The target is an ArsR family DNA-binding transcriptional regulator from Cohaesibacter gelatinilyticus.

Target sequence: MDEQMRQQDNADAAFDEDQVKALAALAQNTRLRTFRLLSQAGEQGLVAGVISKDLSVPHNTLSTHLAILTRAGLIRQSKEGRNVRYFVRRDRVQSLVTSLLQDCRKE

Starting antibody Fv, numbered sequentially along each chain: VH: QVQLQESGPGLVKPSETLSLTCTVSGGSIEFRVWSWVRQPPGKGLEWIGYIFDDLFTAYNPSLKSRLTISVDMSKSQFSLTLSSATAADTAVYYCARLLLKPYRYLFDYWGQGTLVTVSS VL: DIVMTQSPLSLPVTPGEPASISCRSSQSLDESGFKDKYAWYLQKPGQSPQLLIYLDSIRASGVPDRFSGSGSGTDFTLKISRVEAEDVGVYYCMQSSVSRITFGQGTRLEIK

Predicted structure:
Amino acid sequence: MDEQMRQQDNADAAFDEDQVKALAALAQNTRLRTFRLLSQAGEQGLVAGVISKDLSVPHNTLSTHLAILTRAGLIRQSKEGRNVRYFVRRDRVQSLVTSLLQDCRKE
Amino acid sequence: QVQLQESGPGLVKPSETLSLTCTVSGGSIEFRVWSWVRQPPGKGLEWIGYIFDDLFTAYNPSLKSRLTISVDMSKSQFSLTLSSATAADTAVYYCARLLLKPYRYLFDYWGQGTLVTVSS
Amino acid sequence: DIVMTQSPLSLPVTPGEPASISCRSSQSLDESGFKDKYAWYLQKPGQSPQLLIYLDSIRASGVPDRFSGSGSGTDFTLKISRVEAEDVGVYYCMQSSVSRITFGQGTRLEIK
Repeated sequence: MDEQMRQQDNADAAFDEDQVKALAALAQNTRLRTFRLLSQAGEQGLVAGVISKDLSVPHNTLSTHLAILTRAGLIRQSKEGRNVRYFVRRDRVQSLVTSLLQDCRKE
Repeated sequence: QVQLQESGPGLVKPSETLSLTCTVSGGSIEFRVWSWVRQPPGKGLEWIGYIFDDLFTAYNPSLKSRLTISVDMSKSQFSLTLSSATAADTAVYYCARLLLKPYRYLFDYWGQGTLVTVSS
Repeated sequence: DIVMTQSPLSLPVTPGEPASISCRSSQSLDESGFKDKYAWYLQKPGQSPQLLIYLDSIRASGVPDRFSGSGSGTDFTLKISRVEAEDVGVYYCMQSSVSRITFGQGTRLEIK
């Protein structure tokens, strides 16, 4: 009985921590704009140079923001020769939105 | 208590569209994930798909080309259509609610199921 | 194609004896960095399925503690410590992600 509650508590805590990390990663203007731009790019994704140009953000500053979004699991990267292309992790975003809205029930 | 009730024709002719509706009572239809599951006679459970409001849908790849799931919030109902029905679509159809727990779904409420026979 | 393999498919058991059902997925659905976690359902004769276990090992409300679950990688097990007559039915494991839900073939538990 206590073991069942501990297992559920541990799973819930890990889930909460993961959600906090994702929300914190989006809680910055440049990262939110980057996320939106990548969302609009869809399955094509975008290389860092294009993102830097479109958002008028210096390359080294953008690199830090991309790393934060990547560690939070909101975007992924794929190596294409010398370029790195970034994509939104759509399934991760869907899980986050579903979880937040599920908690809004009035039952 | 949340209750789910399937309704629709029990007999469908081959090549026609199979249509079912699930009426949700005792709870809100909004901000919930609603799913269809079927079970051919003597066989196992097969997930059909789900809908979450007007935001997300997911369909079983084997059925996706013929399948539509929709929700009508004003009627507290969600629906299934499966076009070009064949005898292989004969099954008991369940509507059910999904709950997302740490990145995994579970079915927490089920309807009682309705048999749909596809036969000429 | 994801294949969920349950073993055994038919499980005759003497009342009071233990039972074990295994389930294996051909493919991990590890999304969002979490390992696969399975759910288990029982469909008693003439009834809708009912949830027994979720997240591998958490019993649903009202499920007796003779039911337990465990998992490692894509291999998952449901155990019944002492089978009772009311446990008769078909047991299904389930793997899920936000994009896909897959059931095992089912294991029919019968009393000898």

All structures and binding outcomes here were computational predictions, and none was measured.

The first step was heavy L99Y, in CDR-H3, where the leucine only grazed target Q102. This swap was predicted to strengthen binding, and it became the reference. The tyrosine lay against target Q102 and hydrogen-bonded to target D103, while light Y54 gained a hydrogen bond to target Q8. The larger ring probably reached a surface that leucine could hardly touch.

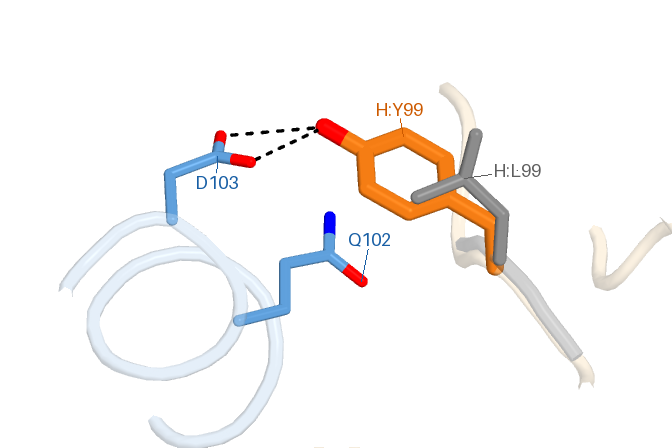
Heavy L99Y is shown beside target Q102 and D103, with the old side chain gray, the new one orange and target residues blue. Here and below, any dashes link polar atoms that lie close in one sampled model; the text counts only contacts that most of the models share.

Heavy Y99W then replaced that tyrosine, with its contacts to target Q102 and D103. For this variant, predicted affinity held about steady, so tyrosine stayed. Tryptophan kept the packing but lost the hydrogen bond, suggesting that a large aromatic mattered more here than the hydroxyl.

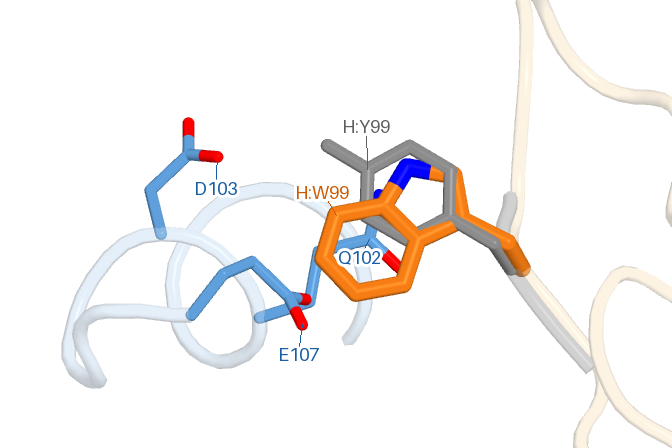
Heavy Y99W is shown with target Q102, D103 and E107.

Next came heavy R32Y with light S32T, both in CDR1 loops. The arginine had hydrogen-bonded to the backbone of target Q102 and R105 and formed a salt bridge with target E107. The serine had only brushed target R89 and R92. Against this pair, the reference remained the better predicted binder. The tyrosine merely rested on target R105, and the threonine made only glancing contacts. Salt bridges from heavy E30 to target R105 and heavy R97 to target E107 also disappeared. Disrupted polar contacts around the target's C-terminal tail were the likely cost, though the swaps were not separated.

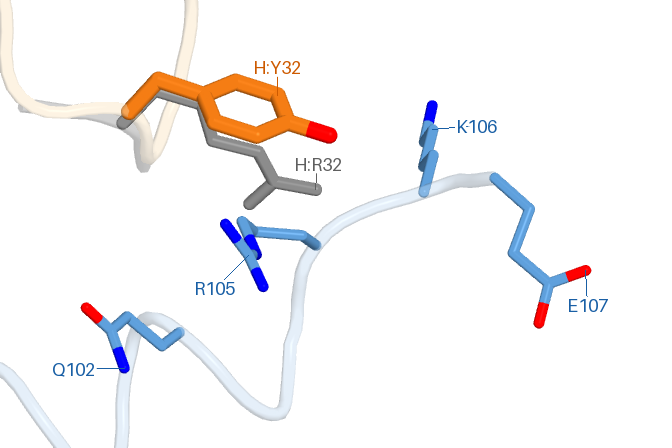
Heavy R32Y is shown with target Q102, R105, K106 and E107.

Heavy Y50D and heavy Y105N were tried together. The first tyrosine, in CDR-H2, had hydrogen-bonded to target Q94, and the second, in CDR-H3, had lightly touched target Q94 and T98. The predicted outcome was a large loss of affinity, and no reliable bound structure emerged. Replacing both rings with short polar groups may have removed support beneath this target helix, but neither swap could be blamed alone.

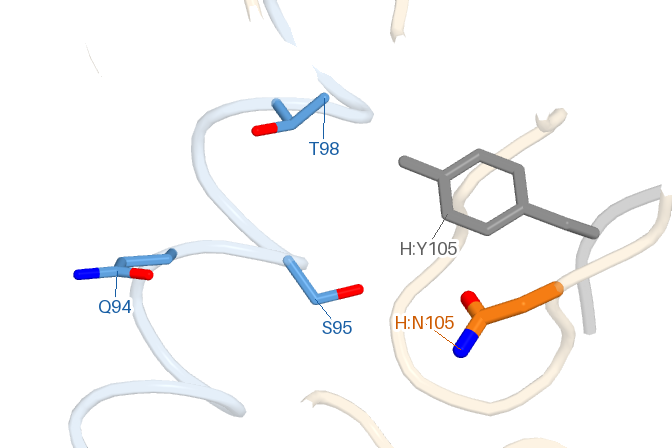
Heavy Y105N is shown with target Q94, S95 and T98.

Another step combined heavy F31Y and heavy R32Y in CDR-H1. The phenylalanine had sat against target L101, C104 and R105, next to the arginine's bonds to the tail. In the models, this was a regression from the reference. Heavy Y31 lost target C104 but gained a backbone hydrogen bond to target R105. Heavy Y32 again gave up the arginine's polar contacts, and the same neighboring salt bridges vanished. That repetition pointed toward R32Y as the cause.

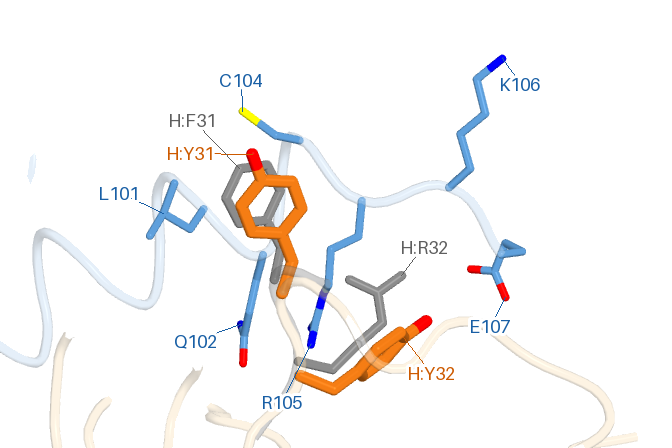
Heavy F31Y and R32Y are shown with target L101, Q102, C104, R105, K106 and E107.

Light S57D changed a CDR-L2 serine that had a backbone hydrogen bond to target Q4. The swap was predicted to leave binding essentially unchanged and was not kept. Aspartate preserved that bond, although light I58 lost contact with target Q7. A bond made through the backbone plausibly depended little on the side chain.

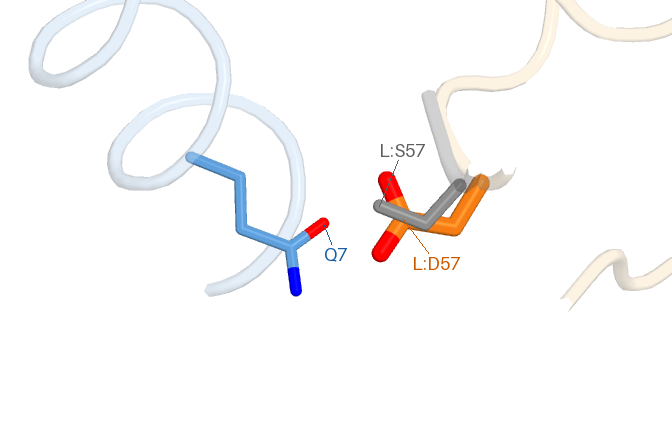
Light S57D is shown with target Q7.

Heavy L100H came with light E31N. The CDR-H3 leucine had nestled against target S95 and T98, with a backbone hydrogen bond to target Q102, while the CDR-L1 glutamate had skimmed target R89 and D91. For this variant, predicted affinity declined. Histidine kept the leucine's contacts and added a hydrogen bond to target S95, and heavy K101 gained a salt bridge to target D12. However, the asparagine had no consistent partner, heavy P102 lost target A11, and light V98 lost target Q94. The contacts did not clearly explain the result, but added polar bonds were no guarantee of gain.

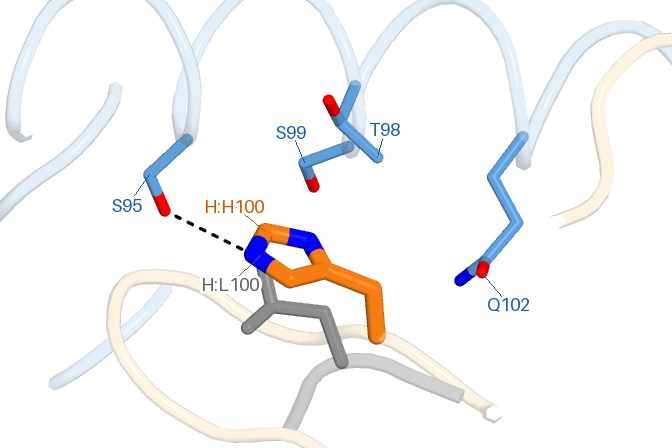
Heavy L100H is shown with target S95, T98, S99 and Q102.

Heavy R97K and heavy Y105R followed, both in CDR-H3. The arginine had formed a salt bridge with target E107, and the tyrosine had sat at the edge of target Q94 and T98. The reference was by far the better predicted binder, and the variant could not be placed on the target with confidence. Lysine may have lacked arginine's reach, or the loop may have needed its ring. Both pairs that removed heavy Y105 fared badly, hinting at a structural role.

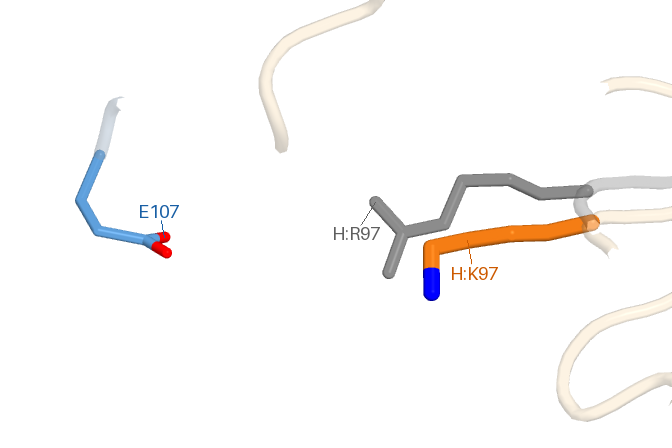
Heavy R97K is shown with target E107.

Heavy E30D was then paired with heavy R32Y. The CDR-H1 glutamate had formed a salt bridge with target R105, while the arginine held the tail's backbone and target E107. The prediction was a steep loss of affinity, with no dependable binding geometry. This went beyond the other R32Y variants, so shortening the acidic side chain may have further loosened the hold on the tail.

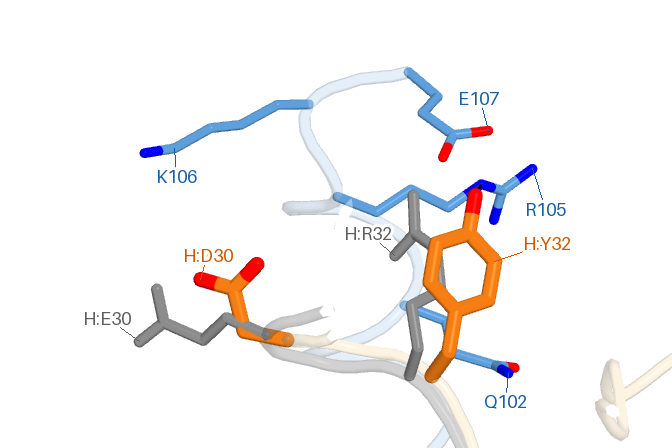
Heavy R32Y and E30D are shown with target Q102, R105, K106 and E107.

Heavy R32K with heavy Y103W altered that same tail-binding arginine and a CDR-H3 tyrosine, which had lain against target F15 and D18 and hydrogen-bonded to the latter. Modelled binding was about level with the reference, which stayed. Lysine retained only the bond to the target Q102 backbone, and tryptophan only the packing on target F15. Unless the swaps offset each other, a positive hydrogen-bond donor and an aromatic ring seemed sufficient at these positions.

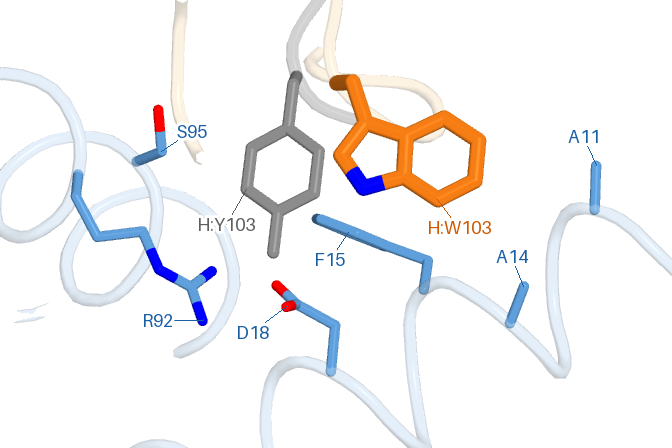
Heavy Y103W is shown with target A11, A14, F15, D18, R92 and S95.

Heavy F56S replaced a CDR-H2 phenylalanine that had pressed against target Q94 and V97. This swap was predicted to weaken binding sharply, and no convincing complex formed. As a lone change, it was clear evidence for the ring's importance. Serine was probably too small and polar to cover that part of the helix.

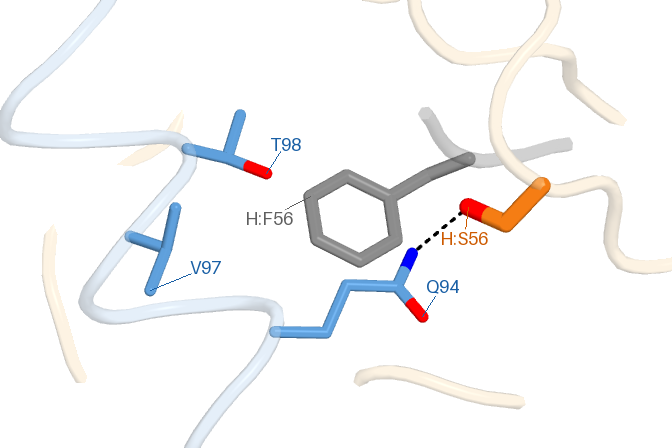
Heavy F56S is shown with target Q94, V97 and T98.

Heavy R32D went in with light I58L. The arginine had bonded to target Q102, R105 and E107, and the CDR-L2 isoleucine had leaned on target Q7 and Q8. For this variant, predicted affinity fell a long way, leaving no trustworthy structure to inspect. Charge reversal was the likelier culprit, since aspartate could not donate the arginine's hydrogen bonds and would repel target E107. The leucine's share remained unknown.

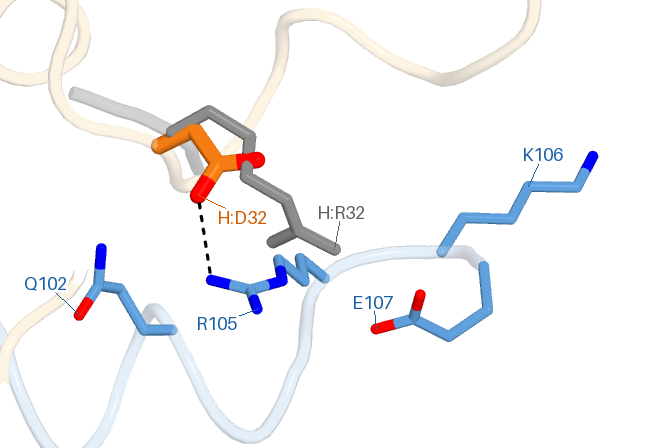
Heavy R32D is shown with target Q102, R105, K106 and E107.

Heavy V33Y changed a CDR-H1 valine that had scarcely reached target T98. With this swap, the reference was outperformed in predicted binding, and the variant took its place. Tyrosine packed against target T98 and hydrogen-bonded to both it and target Q94. Heavy F56 shifted from target V97 to T98, while heavy Y99 and L100 lost their packing on target Q102 and S95, respectively. Filling the gap with a ring that suited these polar residues apparently outweighed those losses.

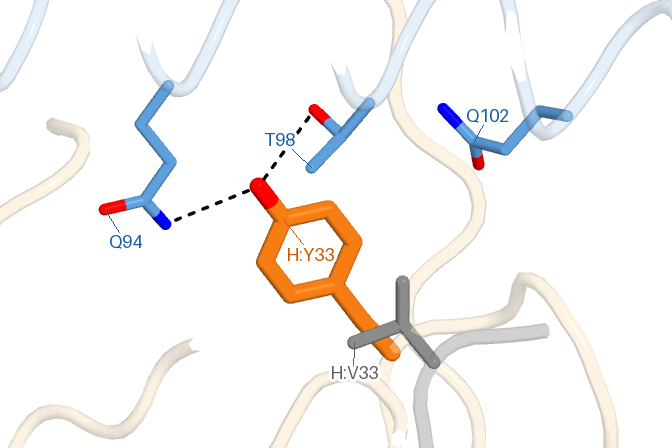
Heavy V33Y is shown with target Q94, T98 and Q102.

Heavy F31Y was tried alone, at the phenylalanine lying against target L101, C104 and R105. The prediction was no real change in affinity, and phenylalanine stayed. Tyrosine kept the same partners, so its hydroxyl seemed to add little. Although the reference had since changed, this supported blaming R32Y for the earlier pair's decline.

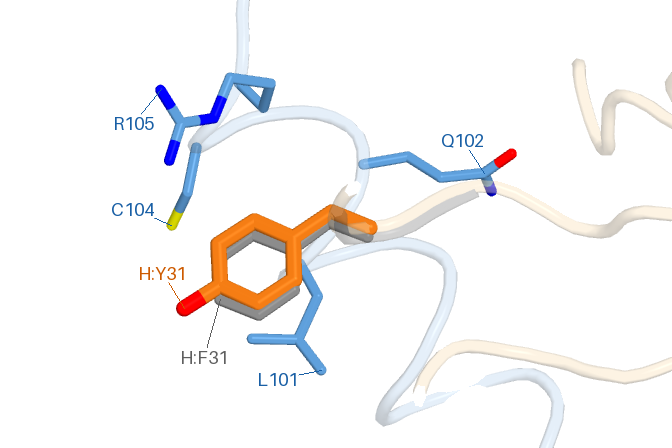
Heavy F31Y is shown with target L101, Q102, C104 and R105.

Heavy P102A was combined with light S32T. The CDR-H3 proline had rested on target F15, and the serine by now had no consistent target contact. The pair was a predicted improvement on the reference and was kept. Alanine touched both target A11 and F15, while threonine only brushed target R89 and R92. Heavy Y99 regained its packing on target Q102, and heavy L100 settled against target S95 and S99. Removing proline's constraint may have let the loop fit more closely, but neither swap was tested alone.

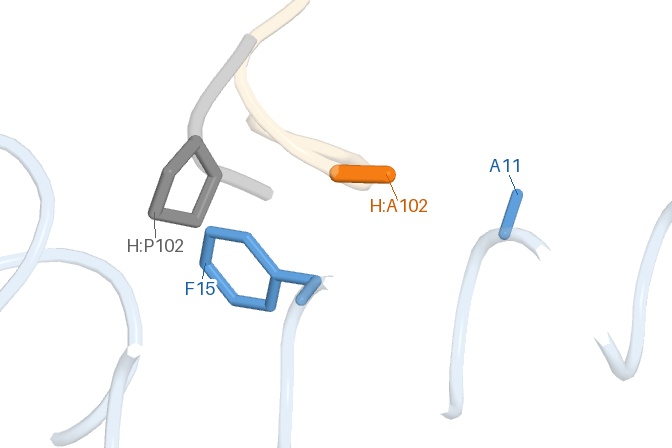
Heavy P102A is shown with target A11 and F15, with the old binder overlaid on the new pose.

That design was the best overall, carrying heavy L99Y, V33Y and P102A plus light S32T. It was predicted to bind far better than the start, with moderate confidence in its interface.

Final sequence: VH: QVQLQESGPGLVKPSETLSLTCTVSGGSIEFRYWSWVRQPPGKGLEWIGYIFDDLFTAYNPSLKSRLTISVDMSKSQFSLTLSSATAADTAVYYCARLYLKAYRYLFDYWGQGTLVTVSS VL: DIVMTQSPLSLPVTPGEPASISCRSSQSLDETGFKDKYAWYLQKPGQSPQLLIYLDSIRASGVPDRFSGSGSGTDFTLKISRVEAEDVGVYYCMQSSVSRITFGQGTRLEIK

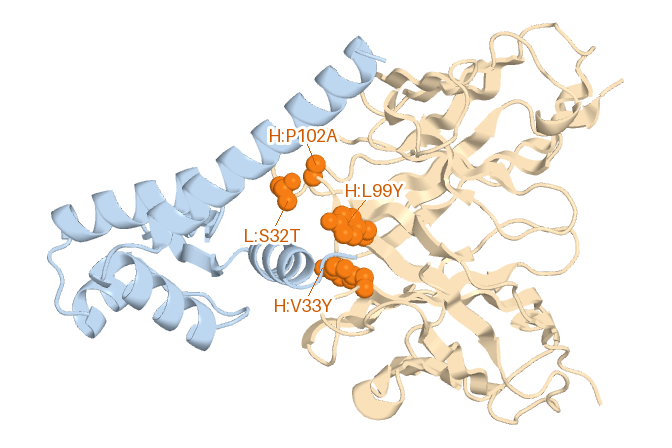
The whole final complex is shown with the target pale blue, the binder pale orange and side chains that differ from the start as orange spheres.

Overall, the predictions favored aromatics along the target helix running through Q94, T98, L101 and Q102. That meant tyrosine at heavy 33, phenylalanine at heavy 56, and a large ring at heavy 31 and 99, with heavy Y50, F52, L100 and Y105 retained. At the target's tail, they favored arginine or lysine at heavy 32, with heavy E30 facing target R105 and heavy R97 facing target E107. Near target A11 and F15, they favored an aromatic at heavy 103 and alanine at heavy 102, the latter seen only alongside light T32. Light CDR-L2 met target Q4, Q7 and Q8 and tolerated aspartate at position 57. The changes to avoid, on these predictions, were shrinking heavy F56, putting tyrosine or aspartate at heavy 32, and the paired swaps that removed heavy Y105.